Target, bacterial endoribonuclease YbeY: MLKILIRNQQKEKVALKALRGMAREMLRGLGCHEENTELSLLLTDNEGIRALNRRYLDRDRPTDVLSFPMWDFNSELRTPNSELILGDVVISIEKARKQAEELGVTMDEELSRLLVHGILHLFGFDHEKSSKEAQRMKKEEERLLKITKCKL

Starting binder, a 91-residue minibinder: MIEKLIELSKLVISQLENDEPFNTIDLIMIAMGAIQMATDGGPEFDKLFDYGVEILQVLAEAYEKGSYDKEIRKKLVTLLKKILEILEANQ

The site on YbeY has a nonpolar middle, including Leu30, Trp71, Leu84, Phe123 and Phe125, bordered by polar loops and charged residues such as Lys129, Arg136 and Lys151. Binder helices 2 and 3 cover this surface, while helix 1 meets the target's Phe73. All structures and effects on binding here come from computer prediction, and none has been measured. Each mutant is compared with its parent, the best design up to that point.

## Mutant 1

Problem: Binder Leu5 in helix 1 rests against target Phe73, and Tyr68, in a binder loop, grazes target His33. What does L5M/Y68F do?

Solution: Predicted affinity rises, and this mutant becomes the parent. Met5 still meets Phe73, Phe68 has no lasting target contact, and binder Thr24 gains a hydrogen bond to target Glu35. Flexible methionine may fit the ring better, but neither mutation is tested alone.

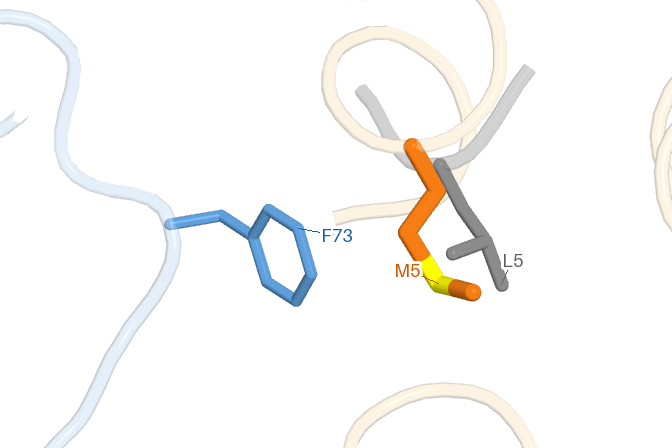
L5M beside target Phe73, with the old side chain gray, the new one orange and the target blue. Each close-up shows one of several predicted models, with close polar atoms joined by dashes; the text counts only contacts that most of the models share.

## Mutant 2

Problem: Binder Leu56 in helix 3 lies against target Leu30 and Phe123. How does L56I fare?

Solution: It is disfavored by the calculation, so leucine stays. Ile56 keeps both partners, but binder Thr24 and Ile25 lose touch with target Glu35. Branching nearer the backbone may alter how the helix sits on this patch.

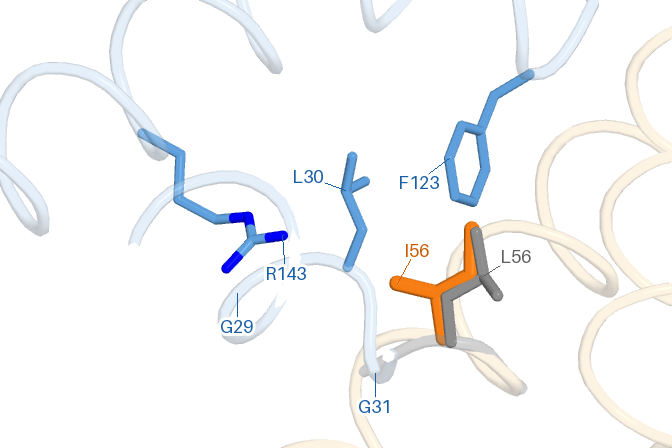
L56I with target Leu30 and Phe123.

## Mutant 3

Problem: The binder's loop residue Asn23 brushes target Thr79, Pro80 and Ser82, while Ile25 in helix 2 contacts target Glu35, Asn36, Glu83 and Leu84. What follows from N23D/I25N?

Solution: The mutant is superior by the score and becomes the parent. Asp23 hydrogen-bonds to Ser82. Asn25 bonds to target Asn36, Thr37 and the Ser82 backbone while still touching Leu84, and contacts with Glu35 are lost. Short polar side chains plausibly suit this polar edge, though the credit belongs to the pair.

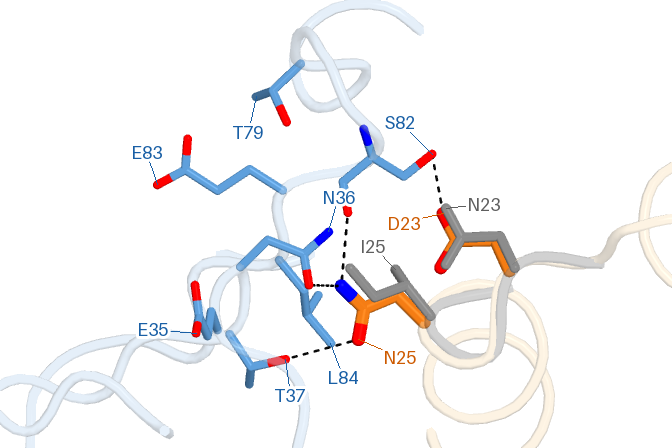
N23D/I25N with target Asn36, Thr37, Ser82 and Leu84.

## Mutant 4

Problem: In helix 2, binder Ile28 sits against target Cys32 and Leu84. Does I28L matter?

Solution: Predicted affinity is about the same, and the parent stays. Leu28 keeps both contacts, although binder Met32 loses target Leu84. This spot seems to accept either aliphatic shape.

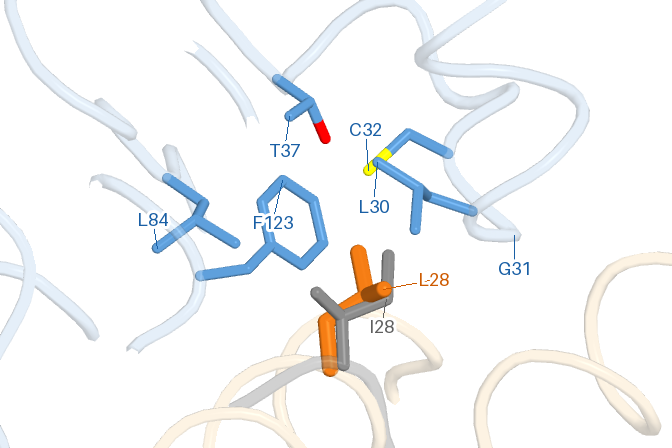
I28L with target Cys32 and Leu84.

## Mutant 5

Problem: Binder Asn25 hydrogen-bonds to target Asn36, Thr37 and the Ser82 backbone. What is the effect of N25K?

Solution: The calculation finds little difference, and the mutation is not kept. Lys25 retains the backbone bond and lies along target Glu34, Asn36 and Leu84, while binder Asp23 loses its bond to Ser82. Packing by the long side chain may offset the missing hydrogen bonds.

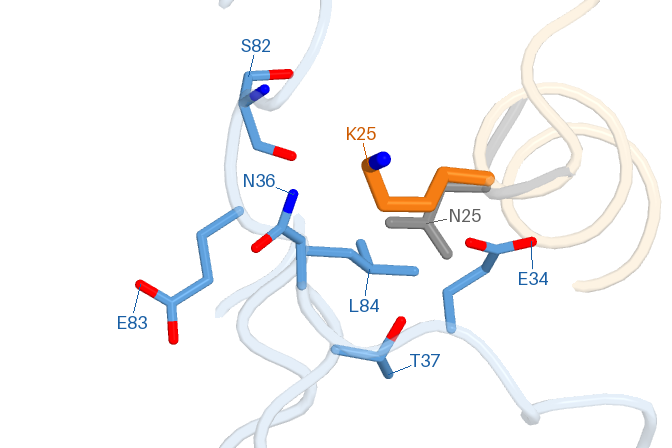
N25K with target Glu34, Asn36, Ser82 and Leu84.

## Mutant 6

Problem: Binder Ile35 in helix 2 covers target Gly124 and Phe125, and Asp46 in helix 3 forms salt bridges with target Lys132 and Arg136. How does I35Q/D46T compare with the parent?

Solution: Predicted affinity falls sharply, and the parent stands. Gln35 hydrogen-bonds to the backbone of target Phe123 in place of the old packing. Thr46 makes no stable contact, though binder Asp50 picks up Arg136. Lost nonpolar contact, lost charge pairing or both could be responsible.

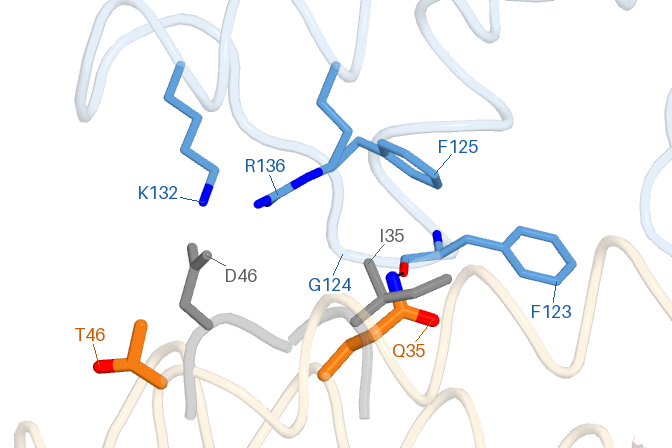
I35Q/D46T with target Phe123, Phe125, Lys132 and Arg136.

## Mutant 7

Problem: Binder Asp23 bonds to target Ser82. Binder Asp40 in helix 2 pairs with target Lys129 but lies near the like-charged Asp126. What happens with D23N/D40Y?

Solution: The mutant is level with the parent by the score and is set aside. Asn23 still bonds to Ser82, and Tyr40 bonds to Asp126 and leans on Lys129. These contacts and relief from repulsion may balance the lost salt bridge.

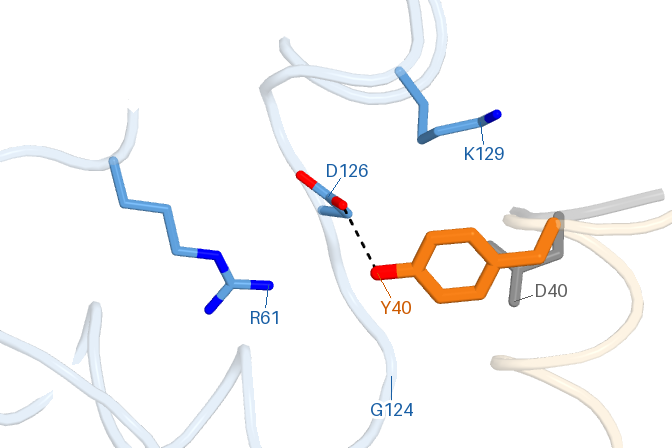
D40Y with target Asp126 and Lys129.

## Mutant 8

Problem: Binder Thr39 in helix 2 hydrogen-bonds to the target's Gly124 backbone and Glu133, and touches Asp126 and Lys129. What does T39R bring?

Solution: Predicted affinity hardly moves, so threonine remains. Arg39 keeps the backbone bond and the same neighbors but lacks the bond to Glu133. Among mixed charges, an added positive charge probably gains little.

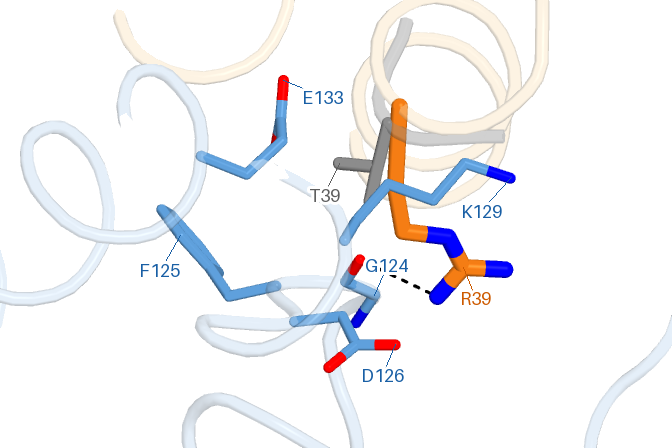
T39R with target Gly124, Asp126, Lys129 and Glu133.

## Mutant 9

Problem: Binder Asn25 links target Asn36 and Thr37 with Ser82. How does N25H perform?

Solution: It is neither favored nor disfavored by the calculation, and the parent stays. His25 bonds to Thr37 and rests on target Asn36, Glu83 and Leu84. The ring may make up in surface contact what it gives up in hydrogen bonding.

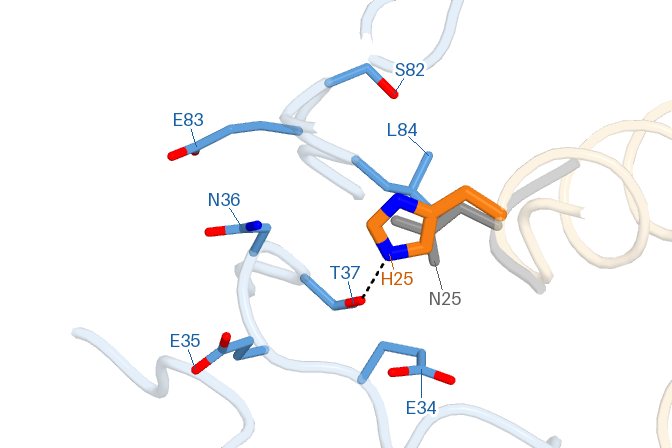
N25H with target Asn36, Thr37, Glu83 and Leu84.

## Mutant 10

Problem: Binder Asp40 is attracted by target Lys129 and repelled by target Asp126. What comes of D40Q?

Solution: Predicted affinity holds steady, and aspartate is retained. Gln40 hydrogen-bonds to Asp126, while binder Thr39 loses contact with Asp126 and Lys129. As with tyrosine, removing an attraction and a repulsion together may roughly cancel.

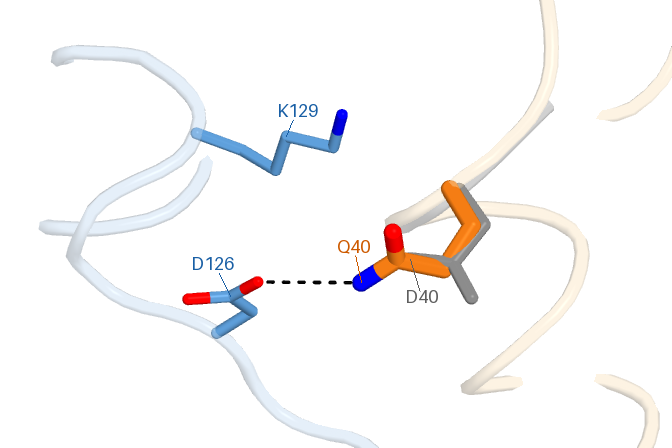
D40Q with target Asp126 and Lys129.

## Mutant 11

Problem: Binder Asn25 bonds to target Asn36, Thr37 and Ser82, while Ala38, also in helix 2, only just reaches target Glu133 and Arg136. What is the result of N25L/A38R?

Solution: The mutant is far inferior by the score and is dropped. Leu25 contacts target Glu35 and Leu84 without the old hydrogen bonds. Arg38 bonds to the target's Gly124 backbone and pairs with Glu133, but approaches the positive Lys129 and Arg136. Since position 25 tolerates other changes, repulsion or crowding at Arg38 is the likelier cause, though it is not tested alone.

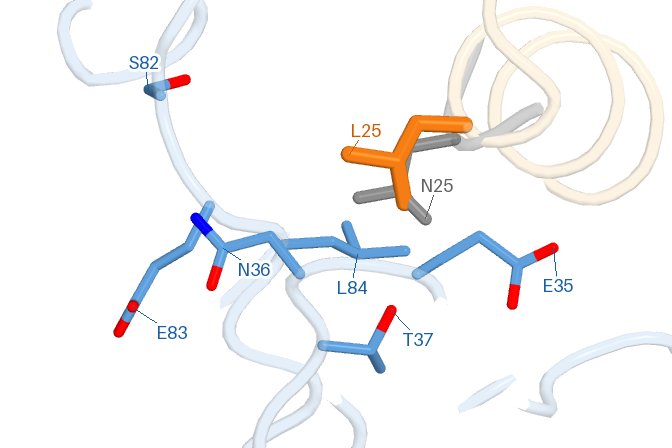
N25L with target Glu35, Asn36 and Leu84.

## Mutant 12

Problem: Binder Ile35 lies on target Gly124 and Phe125, and Glu64 in helix 3 forms a salt bridge with target Lys151. How does I35F/E64K turn out?

Solution: It is strongly disfavored by the calculation, leaving the parent in place. Phe35 keeps only Phe125, Lys64 has no persistent partner, and binder Thr39 loses its bond to Gly124. The ring may be too bulky, and Lys151 may repel the new lysine, but the two effects cannot be separated.

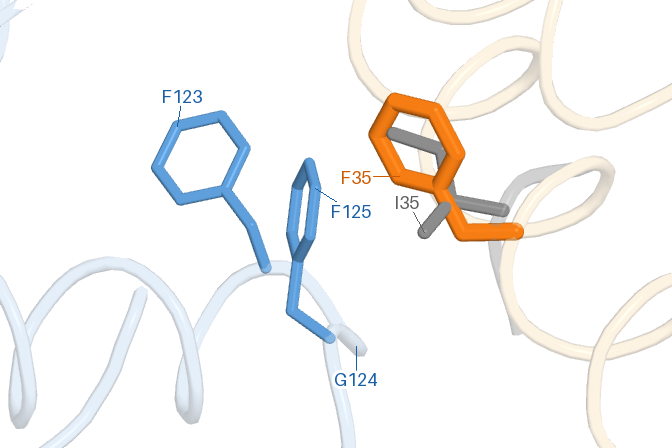
I35F with target Phe123, Gly124 and Phe125.

## Mutant 13

Problem: Binder Leu56 meets target Leu30 and Phe123. What does L56W do?

Solution: Predicted affinity falls steeply, and leucine is kept. Trp56 retains both partners, reaches target Phe125 and hydrogen-bonds to target Glu140, while binder Met32 loses target Leu84. The contacts alone do not explain the fall. Together with L56I, it suggests a space that fits leucine's shape closely.

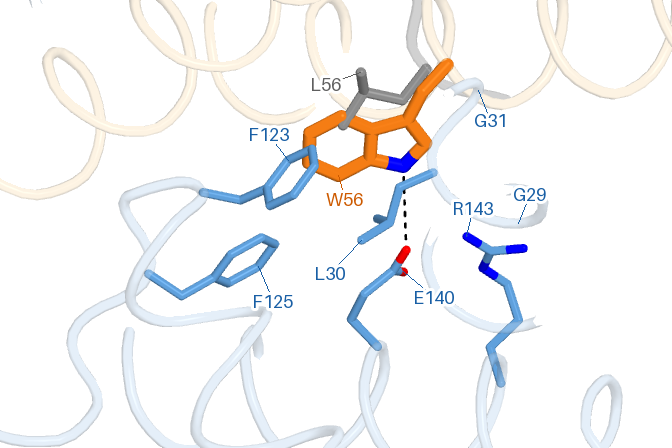
L56W with target Leu30, Phe123, Phe125 and Glu140.

## Mutant 14

Problem: Binder Asn25 bonds to target Asn36, Thr37 and Ser82, and Phe49 in helix 3 lies against target Phe125 and Arg136. Where does N25I/F49H stand?

Solution: It is comparable to the parent by the score and is not adopted. Ile25 touches target Glu35, Ser82, Glu83 and Leu84, and His49 keeps both of phenylalanine's partners. Binder Thr24 regains its bond to Glu35, which may help compensate. Asn25 therefore looks dispensable, at least alongside His49.

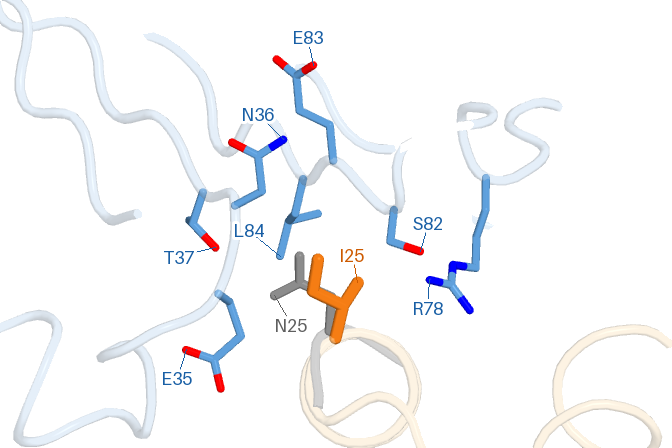
N25I with target Glu35, Ser82, Glu83 and Leu84.

## Mutant 15

Problem: Binder Met29 in helix 2 touches target Phe73 and Leu84. What is the effect of M29K?

Solution: Predicted affinity is essentially unchanged, and methionine stays. Lys29 keeps both contacts, adds target Trp71 and forms a salt bridge with target Glu76. Losses nearby, including that between binder Gln36 and Trp71, may cancel these gains.

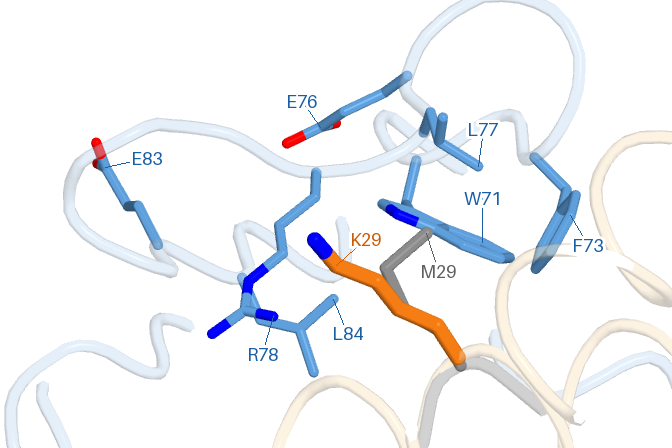
M29K with target Trp71, Phe73, Glu76 and Leu84.

## Mutant 16

Problem: Binder Gln57 in helix 3 makes only glancing contact with target Arg143. How does Q57H fare?

Solution: It is favored by the calculation and is carried forward. His57 hydrogen-bonds to target Glu140 and Arg143 and lies against the arginine, while binder Val53 gains contact with target Phe125. A ring that can both donate and accept hydrogen bonds probably suits these oppositely charged neighbors.

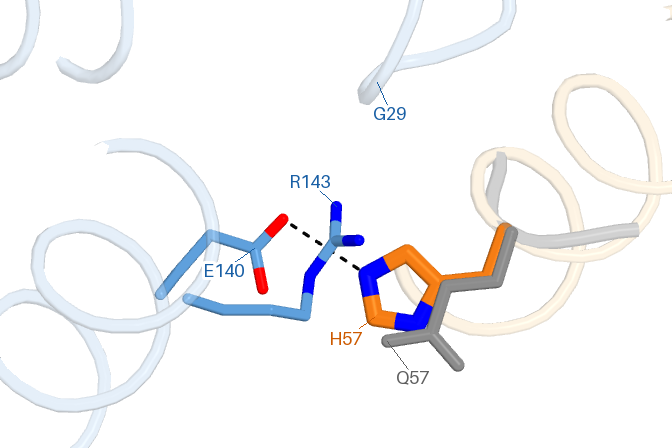
Q57H with target Glu140 and Arg143.

## The resulting design

The best design overall carries L5M/N23D/I25N/Q57H/Y68F. It is far superior to the starting binder by the score, and its interface is predicted with confidence.

Final sequence: MIEKMIELSKLVISQLENDEPFDTNDLIMIAMGAIQMATDGGPEFDKLFDYGVEILHVLAEAYEKGSFDKEIRKKLVTLLKKILEILEANQ

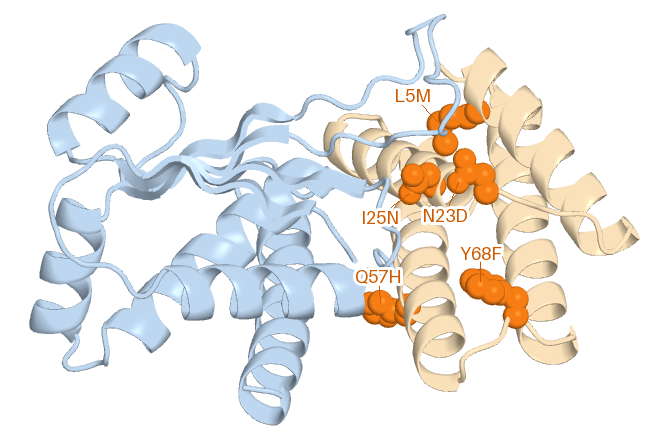
The whole final complex, with the target pale blue, the binder pale orange and the side chains that differ from the start as orange spheres.

## What YbeY asks of a binder

The predictions favor a nonpolar center of well-fitting side chains: binder Leu56 on target Leu30 and Phe123, Ile35 on Gly124 and Phe125, Met32 near Trp71, and isoleucine or leucine at 28. Helix 1, including Met5, covers target Phe73.

At the edges, they favor complementary polar groups. Binder His57, facing target Glu140 and Arg143, is the only gain traced to a single mutation. Binder Asp23 and Asn25 help as a pair, although position 25 also accepts lysine or histidine. The best design also keeps acidic Asp46 and Glu64 opposite the target's Lys132, Arg136 and Lys151. Binder positions 29, 39, 40 and 49 tolerate the replacements tried.

The calculations argue against isoleucine or tryptophan at 56, and against I35Q/D46T, I35F/E64K and N25L/A38R. Those pairs suggest, without proving, that a design should avoid reshaping position 35, removing the acidic side chains at 46 and 64, or placing arginine at 38. Extra contacts alone do not guarantee higher predicted affinity.